Substitutions in a minibinder against a herring ribonuclease inhibitor-like protein

The target was a ribonuclease inhibitor-like protein from Clupea harengus, possibly a single domain of it.

Target sequence: MRVLWLEENRAGDSGVKHLSSLLEDPNCKLEKLGLSNCSITEKGFSSLASALRSNPSHMRVLGLDGSKAEDSGVKHLSSLLEDSNCKLESLNLSNCSITEKGFSSLASALRSNPSHMRVLWLDGSKAEDSGVKHLSSLLEDPNCKLEELG

Starting minibinder sequence: SDYNRMTPRELYERLFNSDDEDEIMIYRAAFVVHYGGLKEQGKLSEEELRRIDELHPEAYATYRRKMAEHNQ

Co-folded model of the target and the binder:
């Protein structure tokens, strides 16, 4: 099983940048990556999104909960998620300082690439009910594979 | 599992002694994350920094060699 799971680690954006260089390598076949509470900001999100666009075939599960992504970090991930080569199935963005704008970006991306994402966690966000409803409507879309929204 | 708290030296030793493709990839990934984090935090002594900087190219070379062997 090709899983790297780090929690409460001092990785920071620098650790993520170095990891992203490895992720770009076609020989890197990592399928699950967890970086929970690892001091990552939108810069780290930008590095990850770029790397996973370059090498999209293997990653399925991405945990980034407790990061300081904000809406800008989520926008970087949305550019990855909307790419038809992206096959992510599970994404945890709980407690990432996301507002309605970030939710809108995610909803748009998942409508553009609806075939893979099954589980999306966003607990502890700053979004209002209207932002959540955009994502919740995907659960009713027969073209969208989203099964769980938390 | 325990790699979350290993030092770069410990991770290099695990990488060096492994012949399993998944372990090689995981220990390399954990190595670069900890290396980048430790360098950014600025809490290492001059000697500690020198030691991990010397280790970094060795870990990369070991990773490259072992992955090439698996792709043959």

All structures and outcomes reported here were predicted by computer modelling and have not been verified by measurement.

Round 1 introduced p.Glu40Tyr and p.Lys43Ile into the starting design, and the variant was predicted to bind much more weakly. Binder Glu40, in the second helix, had rested against target Ser14 and hydrogen-bonded to its backbone, while loop residue Lys43 had lain near the similarly charged target Arg10. The variant could not be placed reliably on the target, so any relief of that repulsion apparently failed to compensate.

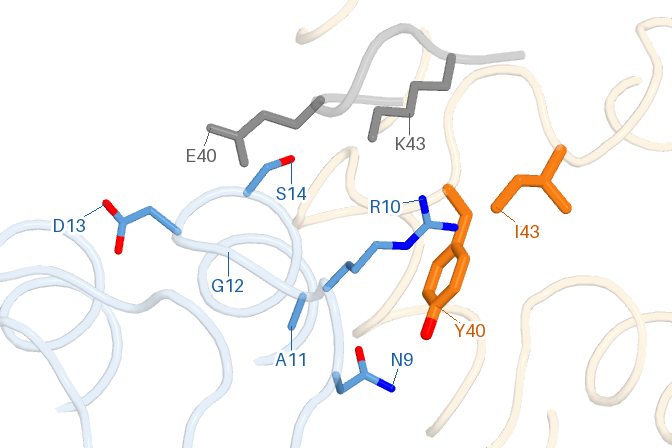
p.Glu40Tyr and p.Lys43Ile overlaid on the earlier pose near target Arg10 and Ser14, with old side chains gray, new ones orange and target residues blue. Only one of the repeated predictions is pictured each time, with dashes for its possible hydrogen bonds; only those that persist from model to model count as bonds in the text.

In round 2, p.Asn4His, p.Glu21Arg, p.His34Tyr and p.Tyr35Glu were together predicted to be severely damaging. Binder Asn4 and His34 had both hydrogen-bonded to target Asn9, Tyr35 had packed against target His18, and Glu21 had grazed target Arg2 and Lys29. An arginine beside those basic residues might be repelled, but the binding geometry was uncertain and no single cause could be identified.

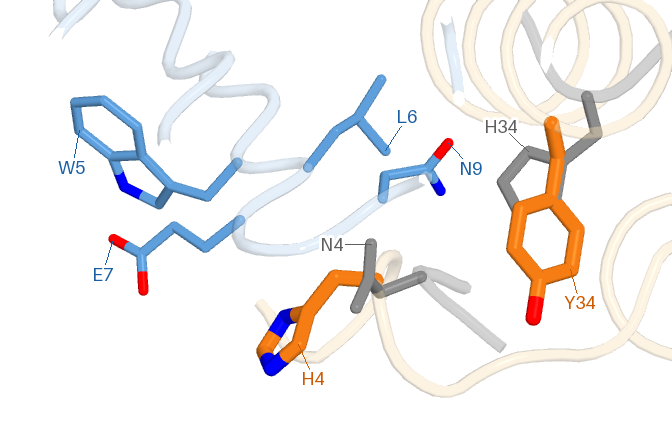
p.Asn4His and p.His34Tyr with target Leu6, Glu7 and Asn9.

Round 3 paired p.Met25Ile with p.Glu40His, which was predicted to impair binding greatly. The flexible Met25 in the binder's second helix had lain against target Arg2, Cys28, Lys29 and Leu30. A shorter, branched isoleucine may not span that surface, although the loss of Glu40 could equally explain why no dependable complex emerged.

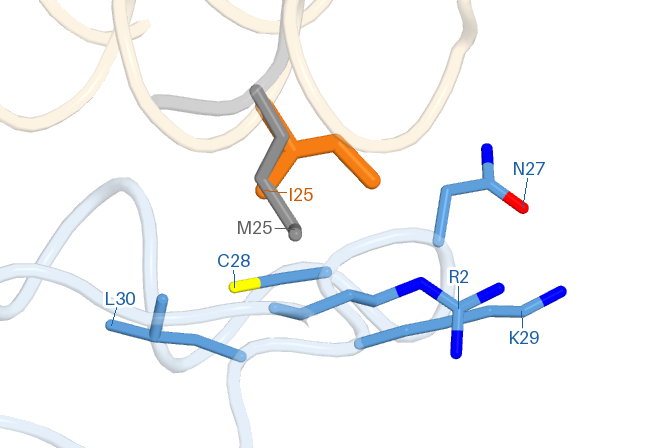
p.Met25Ile with target Arg2, Cys28, Lys29 and Leu30.

Round 4 combined p.Tyr3Glu, p.Asp22Asn, p.Val33Ile and p.Gly37His, and much weaker binding was predicted. Binder Tyr3 had covered target Leu4 and Leu6, and Asp22 had formed a salt bridge with target Arg2. Binder Val33 had sat against target Leu6, Ala11 and Leu19, with Gly37 just reaching the same region. The set put charge beside leucines, neutralized a salt-bridge partner and added bulk. With the variant's placement unresolved, these effects could not be separated.

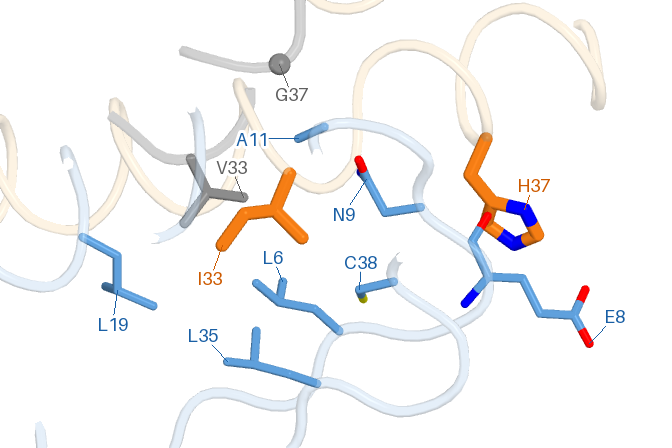
p.Val33Ile and p.Gly37His with target Leu6, Ala11 and Leu19.

Round 5 tested p.Glu40Val alone, and it was predicted to be highly damaging, leaving no credible bound arrangement. Target Ser14 lies near the start of a helix, where exposed backbone amides suit a carboxylate. A valine side chain cannot accept hydrogen bonds, so the binder had probably lost an anchor.

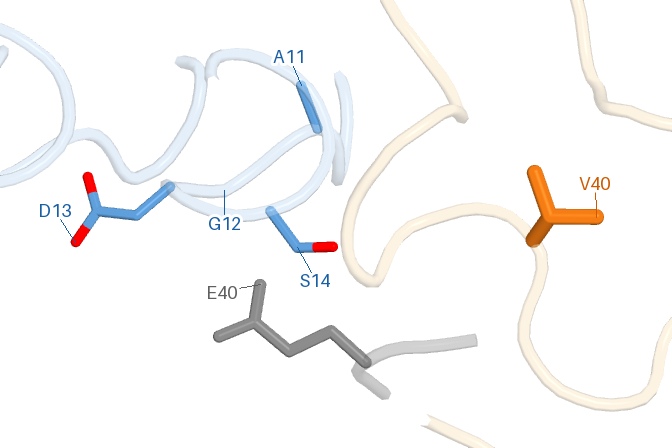
p.Glu40Val overlaid on the earlier pose near target Asp13 and Ser14.

With p.Tyr3Ile and p.Pro8Leu, the round 6 variant was predicted to bind more tightly and became the running best. Tyr3, in the binder's opening loop, had packed on target Leu4 and Leu6 and hydrogen-bonded to the backbone of target Trp5, whereas isoleucine only brushed the leucines. Position 8, in the first helix, had no lasting target contact in either form. Binder Ile26 gained packing against target Arg2, but the contacts did not clearly explain the improvement.

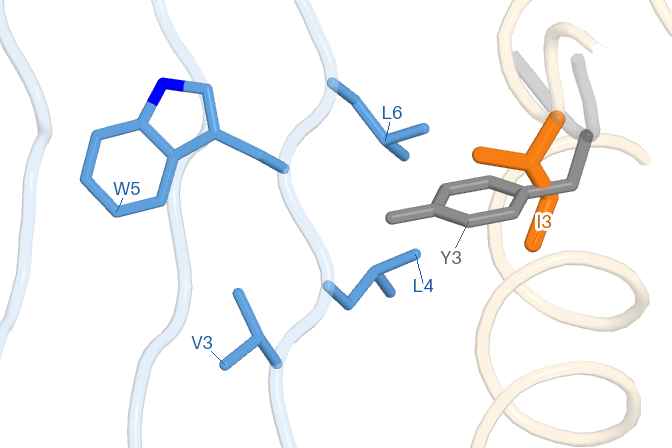
p.Tyr3Ile with target Leu4, Trp5 and Leu6.

Round 7 added p.Asn4Arg to the new running best, and a large loss of binding was predicted. Binder Asn4 had fitted against target Leu6, hydrogen-bonding to the Glu7 backbone and to Asn9. The variant had no well-defined position on the target, suggesting that a long, charged side chain did not suit this site along the target's strand.

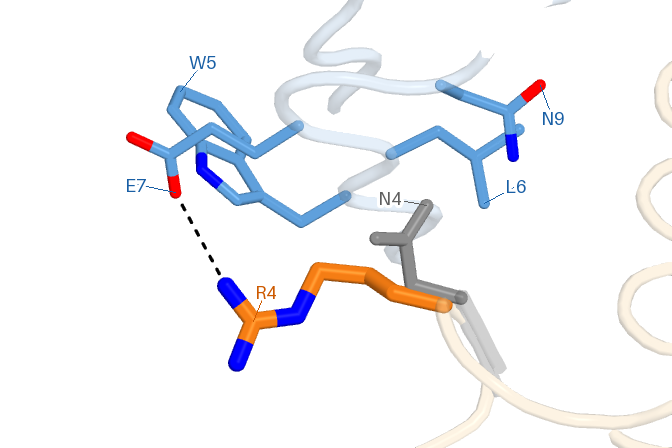
p.Asn4Arg with target Leu6, Glu7 and Asn9.

In round 8, p.Asn4Leu, p.Met25Glu, p.Gly36Ala and p.Gly37Glu were predicted to impair binding severely. The set removed the binder's amide at position 4 and put a charge where methionine had met target Cys28 and Leu30. It also added side chains where the backbone of binder Gly36 had hydrogen-bonded to target Ser14 and Gly37 had skimmed target Ala11 and Gly15. Crowding was plausible, but no trustworthy complex was available to show it.

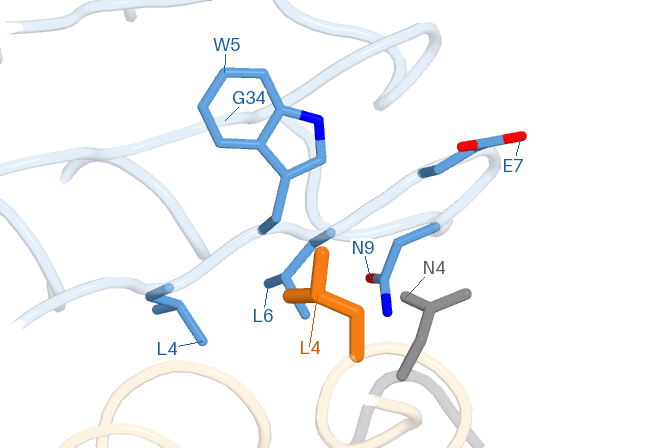
p.Asn4Leu overlaid on the earlier pose near target Leu6, Glu7 and Asn9.

Round 9 introduced p.Ala29Tyr and p.Gly36His, giving a variant predicted to bind far more weakly. Binder Ala29 had scarcely reached target Leu4, Leu19 and Leu22, while tyrosine packed against Leu19, Leu22 and Cys28. Binder His36 met target His18, but the backbone hydrogen bond to Ser14 disappeared, as did the salt bridge from binder Glu21 to target Lys29. The larger residues may have shifted the second helix, outweighing their new contacts.

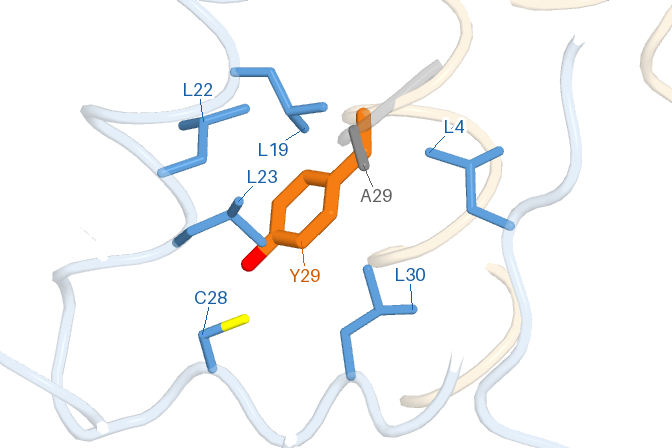
p.Ala29Tyr with target Leu19, Leu22 and Cys28.

The single substitution in round 10, p.Glu40Arg, was predicted to be strongly damaging. In the running best, binder Glu40 had hydrogen-bonded to the backbones of target Asp13 and Ser14. Arginine still touched target Gly12 and Ser14 but bonded to the Arg10 backbone instead, and binder Val33 lost contact with target Ala11. A hydrogen-bond donor apparently could not replace an acceptor here.

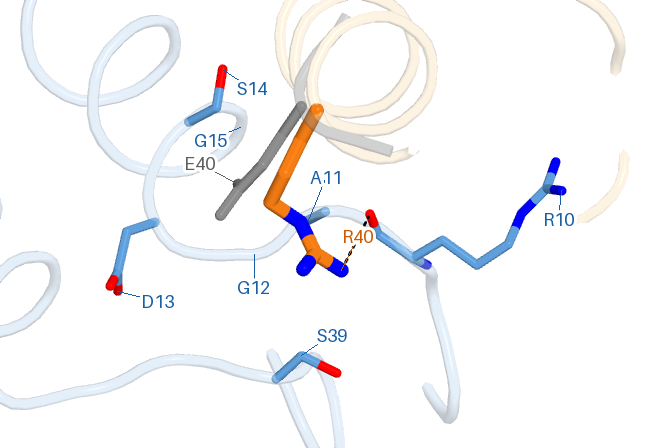
p.Glu40Arg with target Arg10, Gly12, Asp13 and Ser14.

Round 11 joined p.Ile26Thr to p.Tyr63His, and the pair was predicted to weaken binding considerably. Binder Ile26 had packed on target Arg2, Val3 and Leu4, whereas threonine offered only a hydrogen bond to the Val3 backbone. In the binder's third helix, histidine gave up the contact that Tyr63 had made with target Leu22. Both substitutions reduced nonpolar packing, a likely cause, and the Glu21 salt bridge to target Lys29 was also lost.

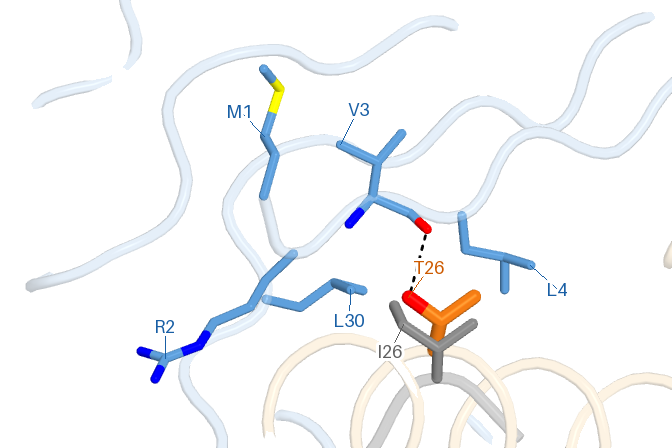
p.Ile26Thr with target Arg2, Val3 and Leu4.

In round 12, p.Arg28Ser was predicted to be advantageous and was carried into the running best. Arg28, in the binder's second helix, had leaned on target Leu22, which serine hardly reached. Binder Tyr63, however, gained packing and a hydrogen bond with target Asp25, and binder Asn71 exchanged its hydrogen bond to target Asn27 for packing. Removing a long, charged side chain may have let the third helix settle more favorably.

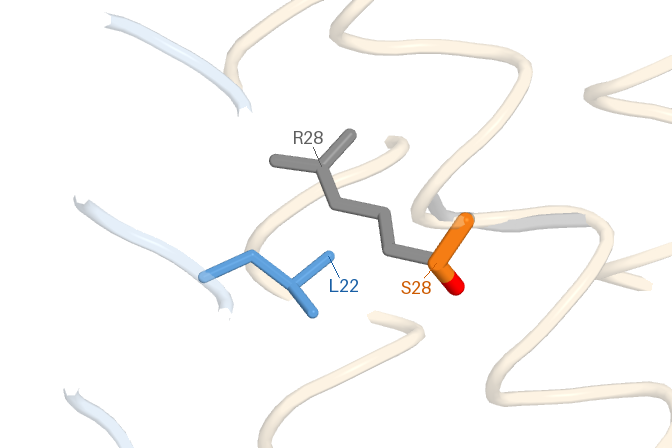
p.Arg28Ser with target Leu22.

Round 13 examined p.Glu40Ile, for which much weaker binding was predicted. Isoleucine still touched target Ser14 but made neither of the backbone hydrogen bonds to Asp13 and Ser14. Although binder Glu40 had lain near the negatively charged target Asp13, its hydrogen bonds appeared to be worth more than that repulsion cost.

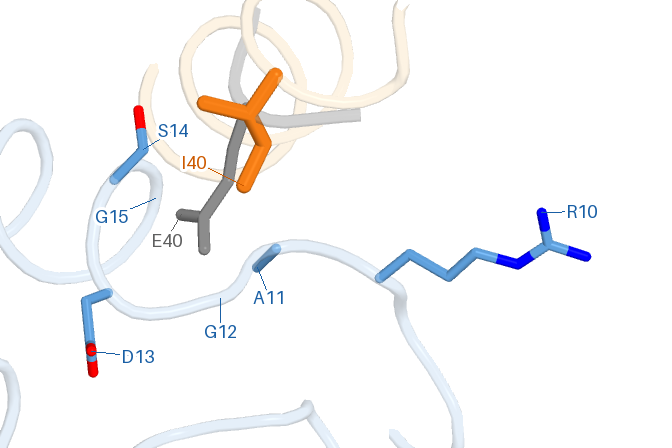
p.Glu40Ile with target Gly12, Asp13 and Ser14.

The round 14 substitutions, p.Ala29Gln and p.Val33Ile, were predicted to be very damaging. Binder Gln29 packed on target Leu19 and Leu22, and Ile33 kept the valine's contacts while also reaching target Gly15. The added contacts did not account for the decline. Burial of a polar amide among leucines, or crowding at position 33, may have been responsible.

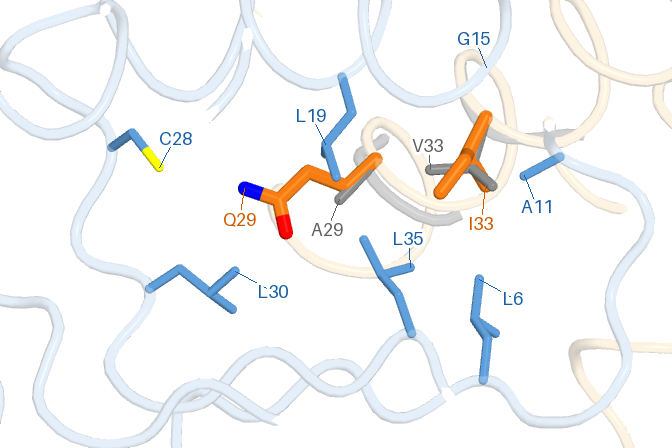
p.Ala29Gln and p.Val33Ile with target Leu6, Ala11, Gly15 and Leu19.

Round 15 brought together p.Ile24Val, p.Ala29Leu, p.His34Phe and p.His70Phe. The set was predicted to improve binding, and all four entered the running best. Binder Leu29 extended into the hydrophobic patch of target Leu19, Leu22, Leu23, Cys28 and Leu30, which alanine had left largely unfilled. Binder Phe34 kept the histidine's contact with target Leu6 and added Asn9, while positions 24 and 70 made no persistent target contact. Binder Asn4 lost its hydrogen bonds to target Glu7 and Asn9, so these seemed dispensable. Leucine, nonpolar unlike glutamine and smaller than tyrosine, was a plausible contributor but was not tested alone.

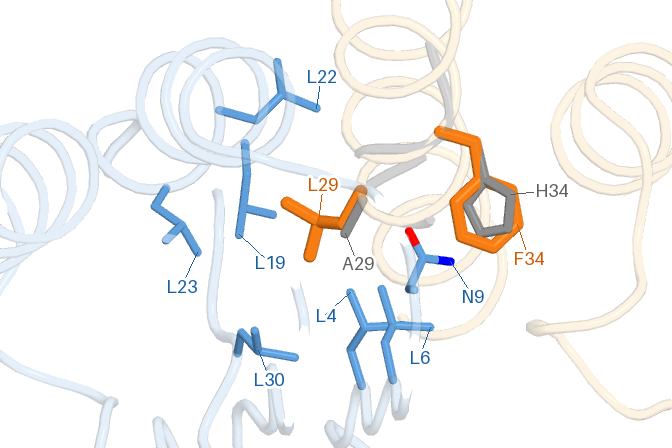
p.Ala29Leu and p.His34Phe with target Leu6, Asn9, Leu19, Leu22, Leu23 and Leu30.

In round 16, p.Ile26Trp with p.Met67Tyr was predicted to impair binding sharply. Binder Ile26 had fitted against target Arg2, Val3 and Leu4, and Met67, in the third helix, against target Asn27. Either rigid ring might have been too bulky, but the variant's binding mode was too uncertain to tell.

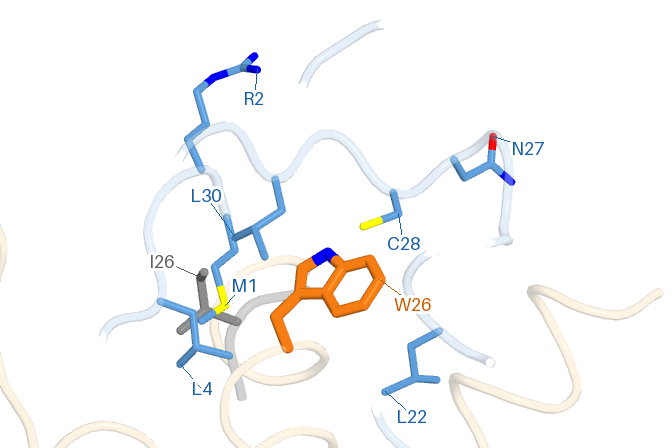
p.Ile26Trp with target Arg2, Leu4 and Leu30.

Round 17 made the substitution p.Phe34Val, which was predicted to be tolerated, with binding about unchanged. Valine touched target Arg10 instead of Leu6 and Asn9. Binder Asn4 gained hydrogen bonds to the backbones of target Trp5 and Glu7, while binder Gln41 lost its contacts with Arg10. These shifts may have offset each other, and the running best kept Phe34.

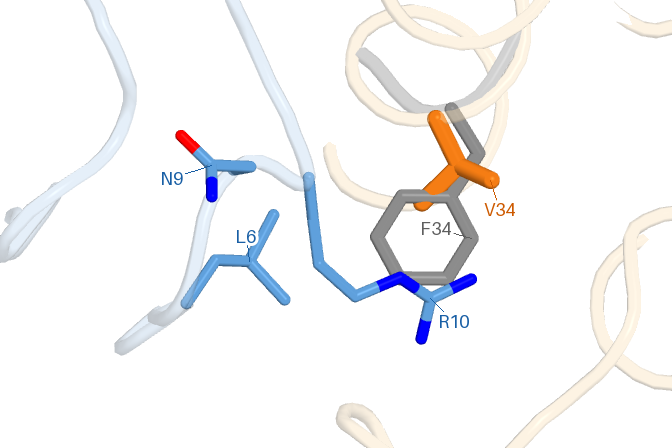
p.Phe34Val with target Leu6, Asn9 and Arg10.

Round 18 combined p.Ile3Tyr, p.Ile26Thr, p.Leu29Ala and p.Phe34His, and the variant was predicted to bind more weakly. Binder Tyr3 and Asn4 recovered their earlier hydrogen bonds, and His34 still touched target Leu6. However, binder Thr26 again traded packing for a bond to the target Val3 backbone, and Ala29 contacted only target Leu4, vacating the hydrophobic patch. The added polar contacts apparently did not repay the lost packing.

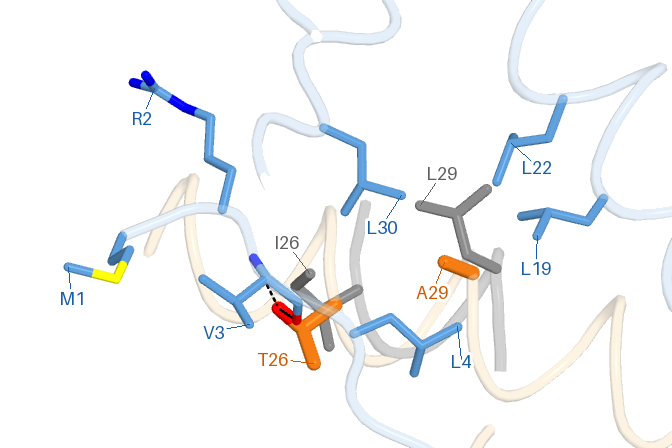
p.Ile26Thr and p.Leu29Ala with target Val3, Leu4, Leu19, Leu22 and Leu30.

The best design overall was that of round 15, carrying p.Tyr3Ile, p.Pro8Leu, p.Ile24Val, p.Arg28Ser, p.Ala29Leu, p.His34Phe and p.His70Phe. It was predicted to bind much more tightly than the starting design, with a confidently modelled interface.

Final sequence: SDINRMTLRELYERLFNSDDEDEVMIYSLAFVVFYGGLKEQGKLSEEELRRIDELHPEAYATYRRKMAEFNQ

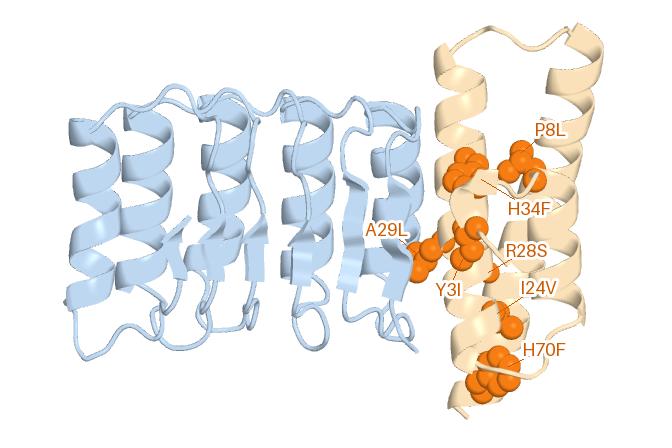
The final complex, with the target pale blue, the binder pale orange and side chains that differ from the start as orange spheres.

Overall, the predictions favored a binder helix that laid medium-sized nonpolar side chains on the target's leucine-rich surface: Met25 and Ile26 against target Arg2, Leu4 and Leu30, Leu29 against target Leu19, Leu22 and Leu23, and Val33 against target Leu6 and Ala11. Polar anchors flanked this core, most clearly binder Glu40 at the target Ser14 backbone, with Glu21 and Asp22 pairing with target Lys29 and Arg2. The models also favored a small residue at binder position 28, alongside Tyr63 reaching target Leu22 and Asp25, and accepted either phenylalanine or valine at position 34. They argued against replacing binder Glu40 or putting arginine at position 4. Less certainly, because these substitutions came in combinations, they disfavored polar or large aromatic residues at positions 26 and 29 and added bulk at Val33, Gly36 and Gly37.